# A helical minibinder against a response regulator receiver domain

The target, a response regulator receiver domain-containing protein from Pseudorhodoferax: MHSHSAFAYKGGPSRSLASSEASLPNDSGLSPMPQRVFLVEDNPLIRQTMTEMLEDVAGACVVAWADSEQPAIAQMRREPWDVALVDLFLREGSGLGVARAFMQRAAHQRLYVVTNYATPDIRERCMRQRVDGVFDKSTELDRLLAALEHGDSA

The starting binder, 92 residues long: DEEREEIRRLRRLLLELFELFKRAFPELESSPGIGERTRKRARLFLRLFKLLFKIMEAAAERSDDGRSRRKIIELIRFLASLAKLFLPLLRR

The site lies along a target helix that mixes nonpolar residues, such as Leu45, Ile46 and Met53, with acidic Glu52 and Asp56. Beside it are loops bearing Asp42, Tyr117, Lys137 and Ser138, and a helical stretch with Leu141 and Leu145.

All structures and binding outcomes here are computational estimates, and none has been measured. Each step mutates the binder and is compared with the reference, the best design so far. This is initially the starting binder, which has no reliably predicted pose, so its side chains cannot be assigned target partners.

## The faces of binder helices 2 and 3

Step 1 combines p.Arg37Leu and p.Arg41Met in helix 2 with p.Leu85Asp in helix 3. The set is expected to reduce affinity. It removes two positive charges and adds a negative one, but without a dependable pose the cause stays open.

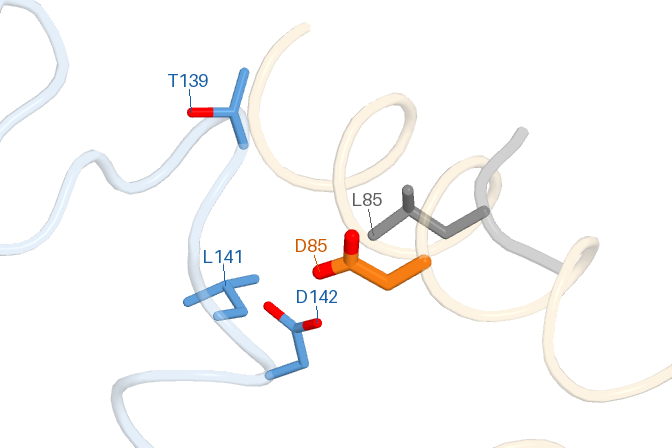
Binder p.Leu85Asp near target Thr139, Leu141 and Asp142, with the old binder overlaid on the new pose; old side chains are gray, new ones orange and target residues blue. Here and below, any dashes link polar atoms that lie close in one sampled model; the discussion ignores those that don't recur across predictions.

Step 2 pairs p.Arg41Asn with p.Glu74Ile and p.Leu75Tyr, exchanging two charges for neutral groups and adding a ring to helix 3. Lower affinity is expected, and no definite binding geometry emerges to explain it.

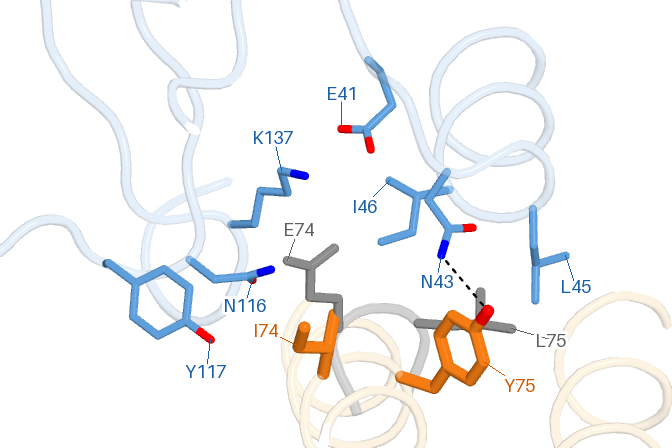
Binder p.Glu74Ile and p.Leu75Tyr with target Leu45, Ile46, Asn116 and Tyr117.

In step 3, p.Arg37Lys keeps a positive charge, while p.Arg41Tyr and p.Ser81Trp put an aromatic ring on each helix. Together they are expected to reduce affinity. The placement remains uncertain, so extra aromatic surface is evidently no guarantee of a fit.

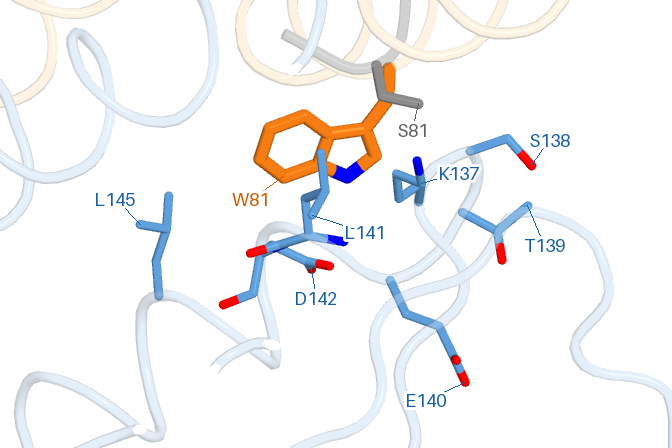
Binder p.Ser81Trp with target Lys137, Ser138, Leu141 and Leu145.

Step 4 stays within helix 3: p.Arg70Leu and p.Lys71Leu replace basic side chains, and p.Phe78His makes a ring smaller and more polar. Affinity is expected to fall, with no trustworthy contacts to show which mutation is responsible.

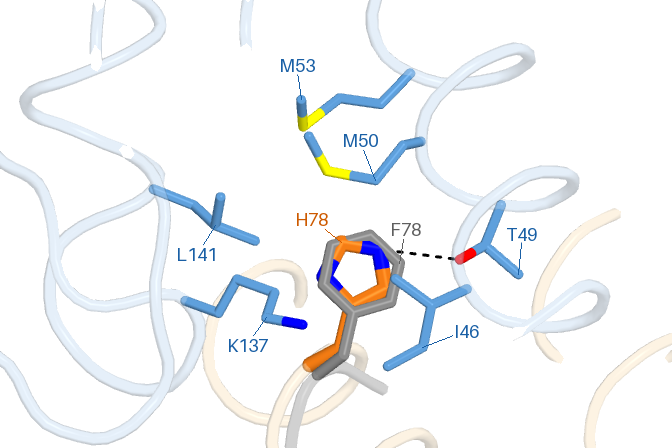
Binder p.Phe78His with target Ile46, Thr49, Met50 and Met53.

Step 5 joins two conservative mutations, p.Arg41Lys and p.Ser81Thr, to p.Leu44Asn, which makes a hydrophobic position polar. The expected effect is reduced affinity. Asparagine and threonine both suit helices relatively poorly, although the unresolved complex cannot confirm this as the cause.

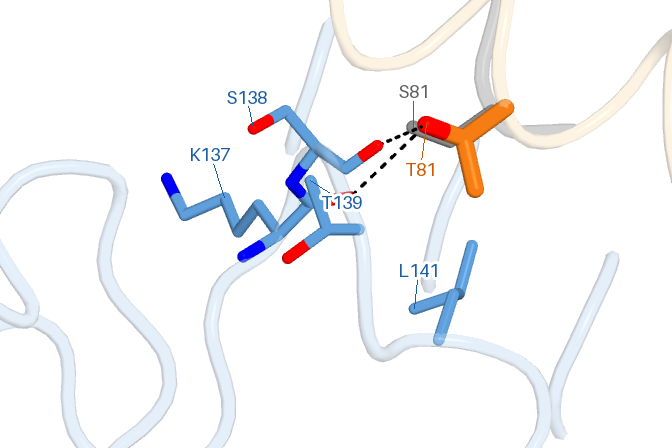
Binder p.Ser81Thr with target Lys137, Ser138, Thr139 and Leu141.

Step 6 reverses two charges through p.Arg41Glu and p.Glu74Arg, and adds p.Leu85His. This combination is expected to reduce affinity. Net charge barely changes, so the location of the charges or the loss of leucine may matter, but no pose is established.

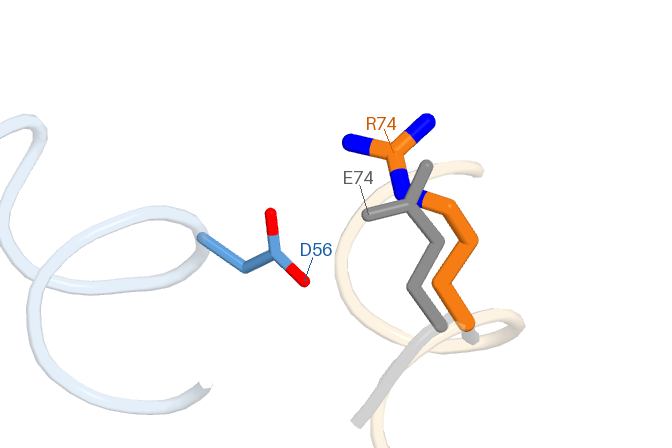
Binder p.Glu74Arg with target Asp56, the old binder overlaid on the new pose.

## Along the length of helix 3

Step 7 brings together p.Arg37Leu, p.Lys71Arg and p.Phe78Val, the last trading a broad ring for a short branched group. Weaker binding is predicted. Less packing surface is a possible reason, though the binder's position is still undefined.

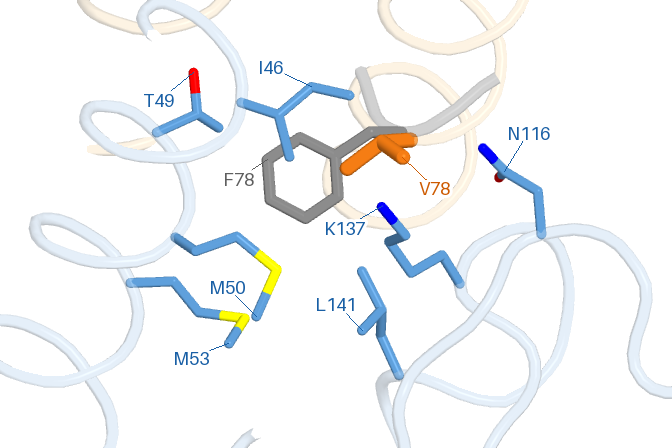
Binder p.Phe78Val with target Ile46, Thr49, Met50 and Leu141.

In step 8, p.Glu74Arg accompanies two exchanges between nonpolar residues, p.Leu75Met and p.Leu85Phe. The trio is expected to reduce affinity, and the model offers no firm contacts to account for that.

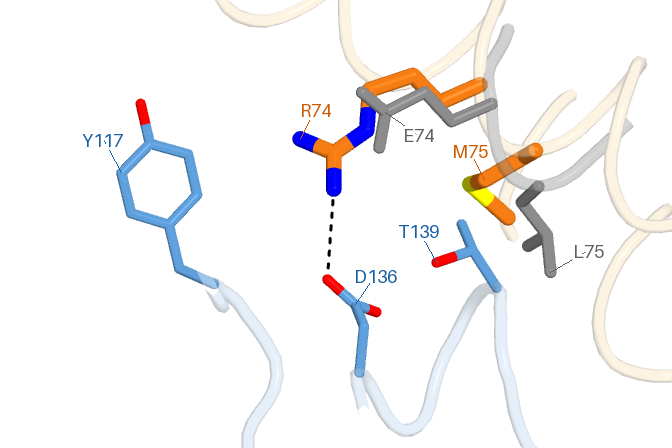
Binder p.Glu74Arg and p.Leu75Met with target Tyr117, Asp136 and Thr139, the old binder overlaid on the new pose.

Step 9 neutralizes a helix 2 charge with p.Arg37Asn and makes two milder mutations in helix 3, p.Lys71Arg and p.Leu75Val. Affinity is expected to stay about the same. The pose is still unsettled, and the mutations are not kept.

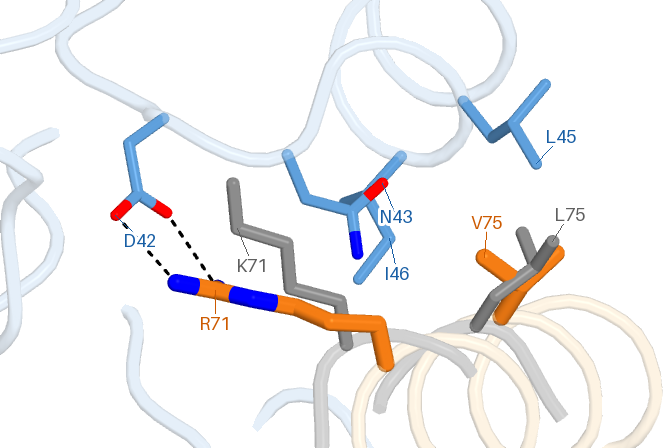
Binder p.Leu75Val and p.Lys71Arg with target Asp42, Asn43, Leu45 and Ile46.

Step 10 shortens three side chains with p.Leu44Ala, p.Glu74Asp and p.Leu82Ala. A reduction in affinity is expected. Both alanines give up hydrophobic surface, but no credible pose links that loss to the target.

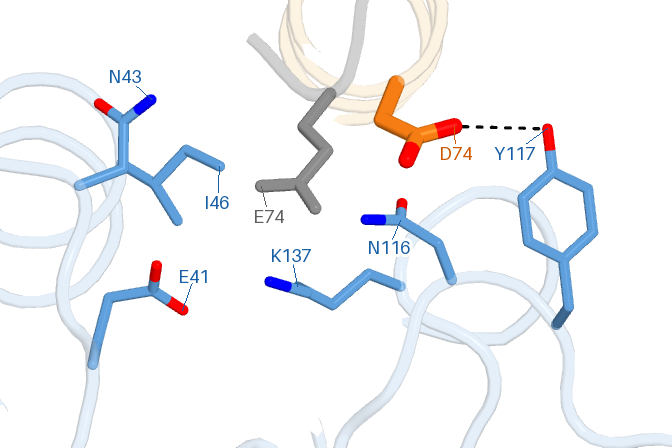
Binder p.Glu74Asp with target Asn43, Asn116, Tyr117 and Lys137.

## The middle of helix 3 and its neighbours

Step 11 clusters p.Leu79Lys, p.Ser81Asn and p.Leu82Phe within one helical turn, introducing a charge, an amide and a ring. They are expected to reduce affinity, for reasons the uncertain geometry leaves unexplained.

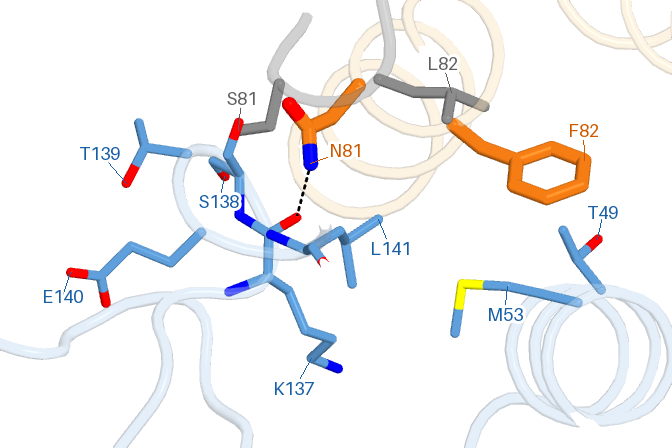
Binder p.Ser81Asn and p.Leu82Phe with target Thr49, Met53, Ser138 and Leu141.

Step 12 removes three charges through p.Arg37Met, p.Arg70Phe and p.Glu74Gln. Expected affinity drops, again without a defined complex. The starting binder remains the reference.

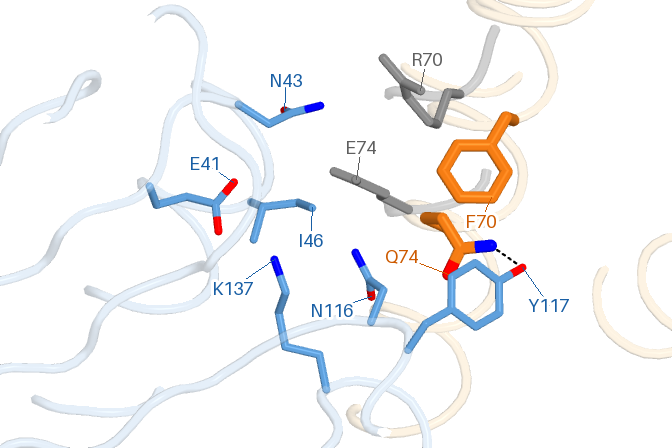
Binder p.Glu74Gln and p.Arg70Phe with target Glu41, Asn116, Tyr117 and Lys137.

Step 13 makes p.Leu44Phe and p.Ile55Leu in helix 2 and p.Phe78Trp in helix 3, all at nonpolar residues without assigned partners. The set is expected to enhance affinity greatly and becomes the reference.

A well-defined pose now appears. Binder Trp78 lies against target Ile46, Thr49, Met50, Lys137 and Ser138, and forms a hydrogen bond to the Lys137 backbone. Binder Phe44 rests on target Glu52, Met53 and Val57, while binder Leu55 grazes target Leu45. Tryptophan offers a wide nonpolar face and a ring NH, which plausibly suits a spot where hydrophobic helix residues meet a polar loop. The histidine and valine tried here earlier offer less surface. Still, the three mutations arrive together, and none can take sole credit.

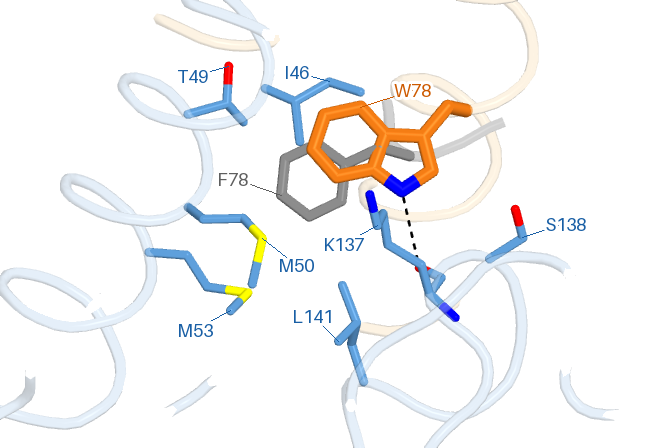
Binder p.Phe78Trp with target Ile46, Thr49, Met50, Lys137 and Ser138.

Step 14 applies p.Arg4Asp, p.Ser81Lys and p.Leu82Ala. In the reference, binder Arg4 in helix 1 has no persistent target contact, Ser81 brushes target Ser138, and Leu82 sits against target Leu141. These mutations are expected to reduce affinity sharply, and they are discarded.

The pose becomes unreliable again. A long, charged lysine may fit poorly beside the target loop, consistent with every larger residue tried at position 81 belonging to a less favorable design. Alanine at 82 may also leave a gap in the nonpolar packing. An indirect effect from position 4 cannot be excluded.

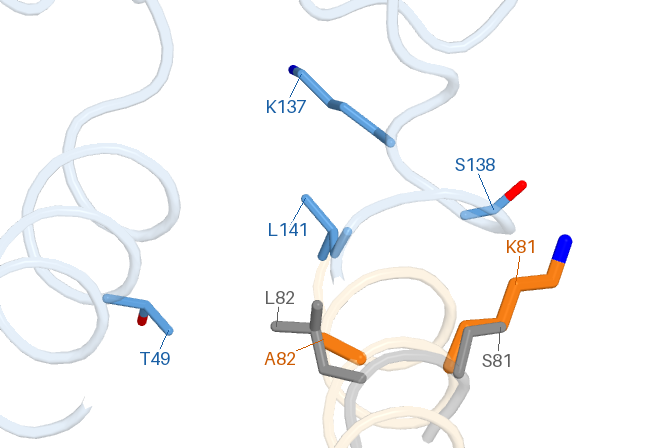
Binder p.Leu82Ala and p.Ser81Lys with target Thr49, Lys137, Ser138 and Leu141.

## The ends of helix 3 and the adjoining helix 2

Step 15 introduces p.Leu75Ala, p.Leu82Val and p.Phe86Tyr. Beforehand, binder Leu75 contacts target Leu45 and Ile46, and Leu82 contacts target Leu141. Binder Phe86 lies against target Met53, Leu141, Asp142 and Leu145. The combination is expected to enhance affinity and is carried forward as the reference.

The binder shifts. Its Ala75 only skims target Asn43 and Ile46, and its Val82 meets target Met53. Binder Tyr86 covers target Met53 and Val57 and forms a hydrogen bond to Asp56. On helix 2, binder Arg37 gains a salt bridge and a backbone hydrogen bond with that same aspartate. Binder Arg41 moves from target Val57 to Asp56, which binder Lys40 leaves. The smaller side chains may let the helices settle differently, while tyrosine keeps a ring for packing and adds a hydroxyl for the carboxylate. Their separate contributions are unknown.

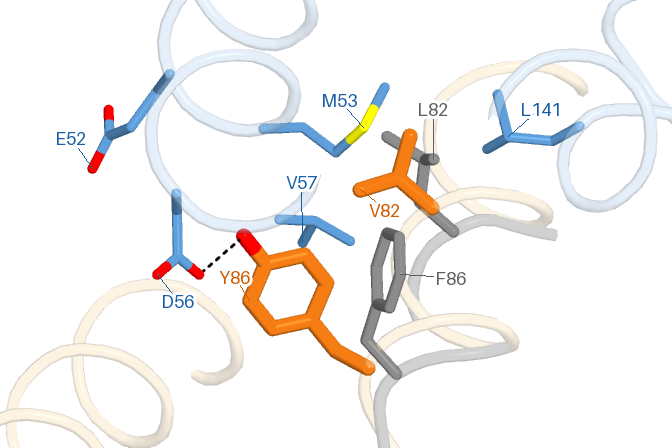
Binder p.Phe86Tyr and p.Leu82Val with target Met53, Asp56, Val57 and Leu141, the old binder overlaid on the new pose.

Step 16 combines p.Leu48Lys, p.Ala75Tyr and p.Leu85Ser. Binder Leu48 rests on target Thr49, Ala75 lightly touches target Asn43 and Ile46, and Leu85 nestles against target Met53, Leu141 and Leu145. Reduced affinity is expected, so the reference stands.

Binder Lys48 keeps the Thr49 contact and adds a salt bridge to target Glu52. Binder Tyr75 lies on target Leu45, Ile46 and Thr49, hydrogen bonding to the threonine. Binder Ser85, however, only grazes target Ser138 and Thr139. As the pose moves, binder Arg37 and Arg41 leave target Asp56 and pair with Glu149 and Asp142, respectively. The new interactions apparently do not make up for the lost hydrophobic packing and the disrupted contacts with Asp56.

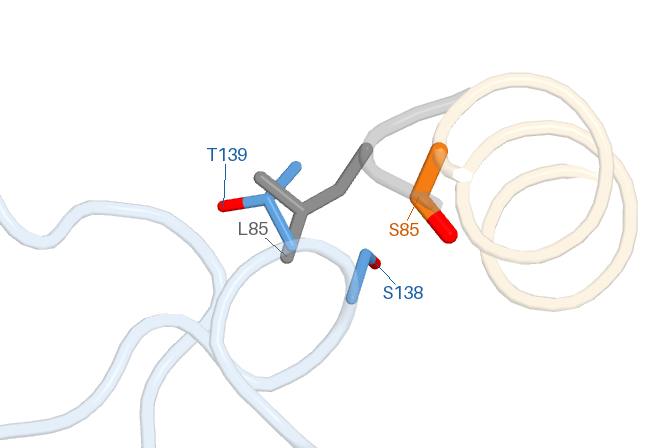
Binder p.Leu85Ser with target Ser138 and Thr139, the old binder overlaid on the new pose.

Step 17 takes p.Ala75Tyr and p.Leu85Ser with p.Arg37Leu. Binder Ala75 and Leu85 start from the same contacts as before, and Arg37 holds target Asp56 by a salt bridge and a backbone hydrogen bond. This set is expected to reduce affinity and is not kept.

In the shifted pose, binder Leu37 lies on target Leu145 and Ala146, Tyr75 again hydrogen bonds to target Thr49, and Ser85 meets target Thr139. Binder Arg41 loses its salt bridge to target Asp56, and binder Leu51 leaves target Leu45. The two mutations shared with step 16 are the likely common cause, although the cost of bulk at 75 cannot be separated from that of losing leucine at 85.

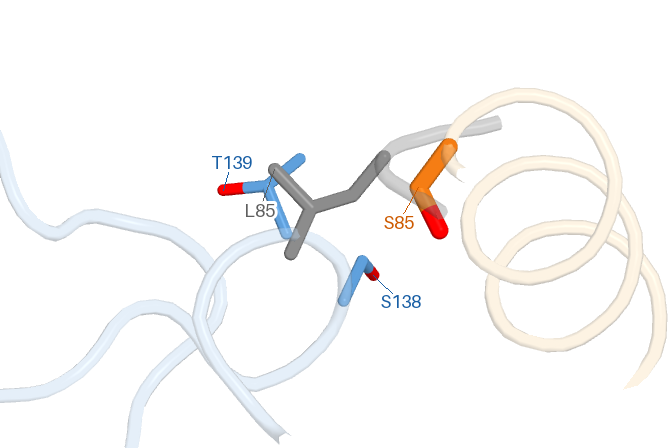
Binder p.Leu85Ser beside target Ser138 and Thr139, the old binder overlaid on the new pose.

## The complete interface

The best design comes from step 15 and carries p.Leu44Phe, p.Ile55Leu, p.Leu75Ala, p.Phe78Trp, p.Leu82Val and p.Phe86Tyr. Its interface is confidently modelled, and its expected affinity is far above that of the starting binder.

Its sequence is: DEEREEIRRLRRLLLELFELFKRAFPELESSPGIGERTRKRARFFLRLFKLLFKLMEAAAERSDDGRSRRKIIEAIRWLASVAKLYLPLLRR

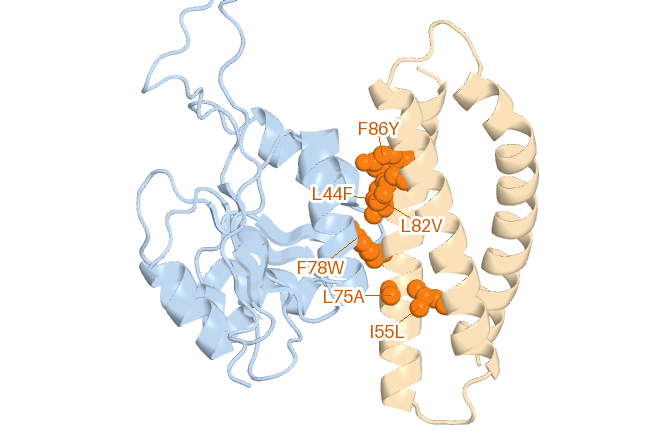
The whole final complex, with the target pale blue, the binder pale orange and side chains that differ from the start as orange spheres.

The predictions favor a nonpolar core built on binder helix 3. Position 78 suits a large ring capable of hydrogen bonding: in this pose Trp78 contacts target Ile46, Met50, Met53, Lys137 and Leu141, and its hydrogen bond goes to Thr49. Aliphatic binder residues surround it, with Leu79 on target Thr49, Val82 on Met53, and Leu85 on Met53, Leu141 and Leu145. Helix 2 extends the cover, placing Phe44 on target Thr49 and Glu52, Leu48 on Thr49, and Leu51 and Leu55 on Leu45.

Around this core, the models favor matched polar partners. Target Asp56 takes salt bridges from binder Arg37 and Arg41 and a hydrogen bond from binder Tyr86. Binder Arg47 pairs with target Glu52, and binder Lys71 with target Asp42. Binder Glu74 hydrogen bonds to target Tyr117, and binder Ser81 to the backbone of target Lys137.

Because every mutation is tested alongside others, the cautions are inferences. The predictions favor keeping binder positions 75 and 81 small, position 82 aliphatic and larger than alanine, and position 85 as leucine. They argue against shrinking the ring at 78, and against mutations that add peripheral contacts while pulling the binder off the Met53 and Leu141 patch or away from Asp56 on the target.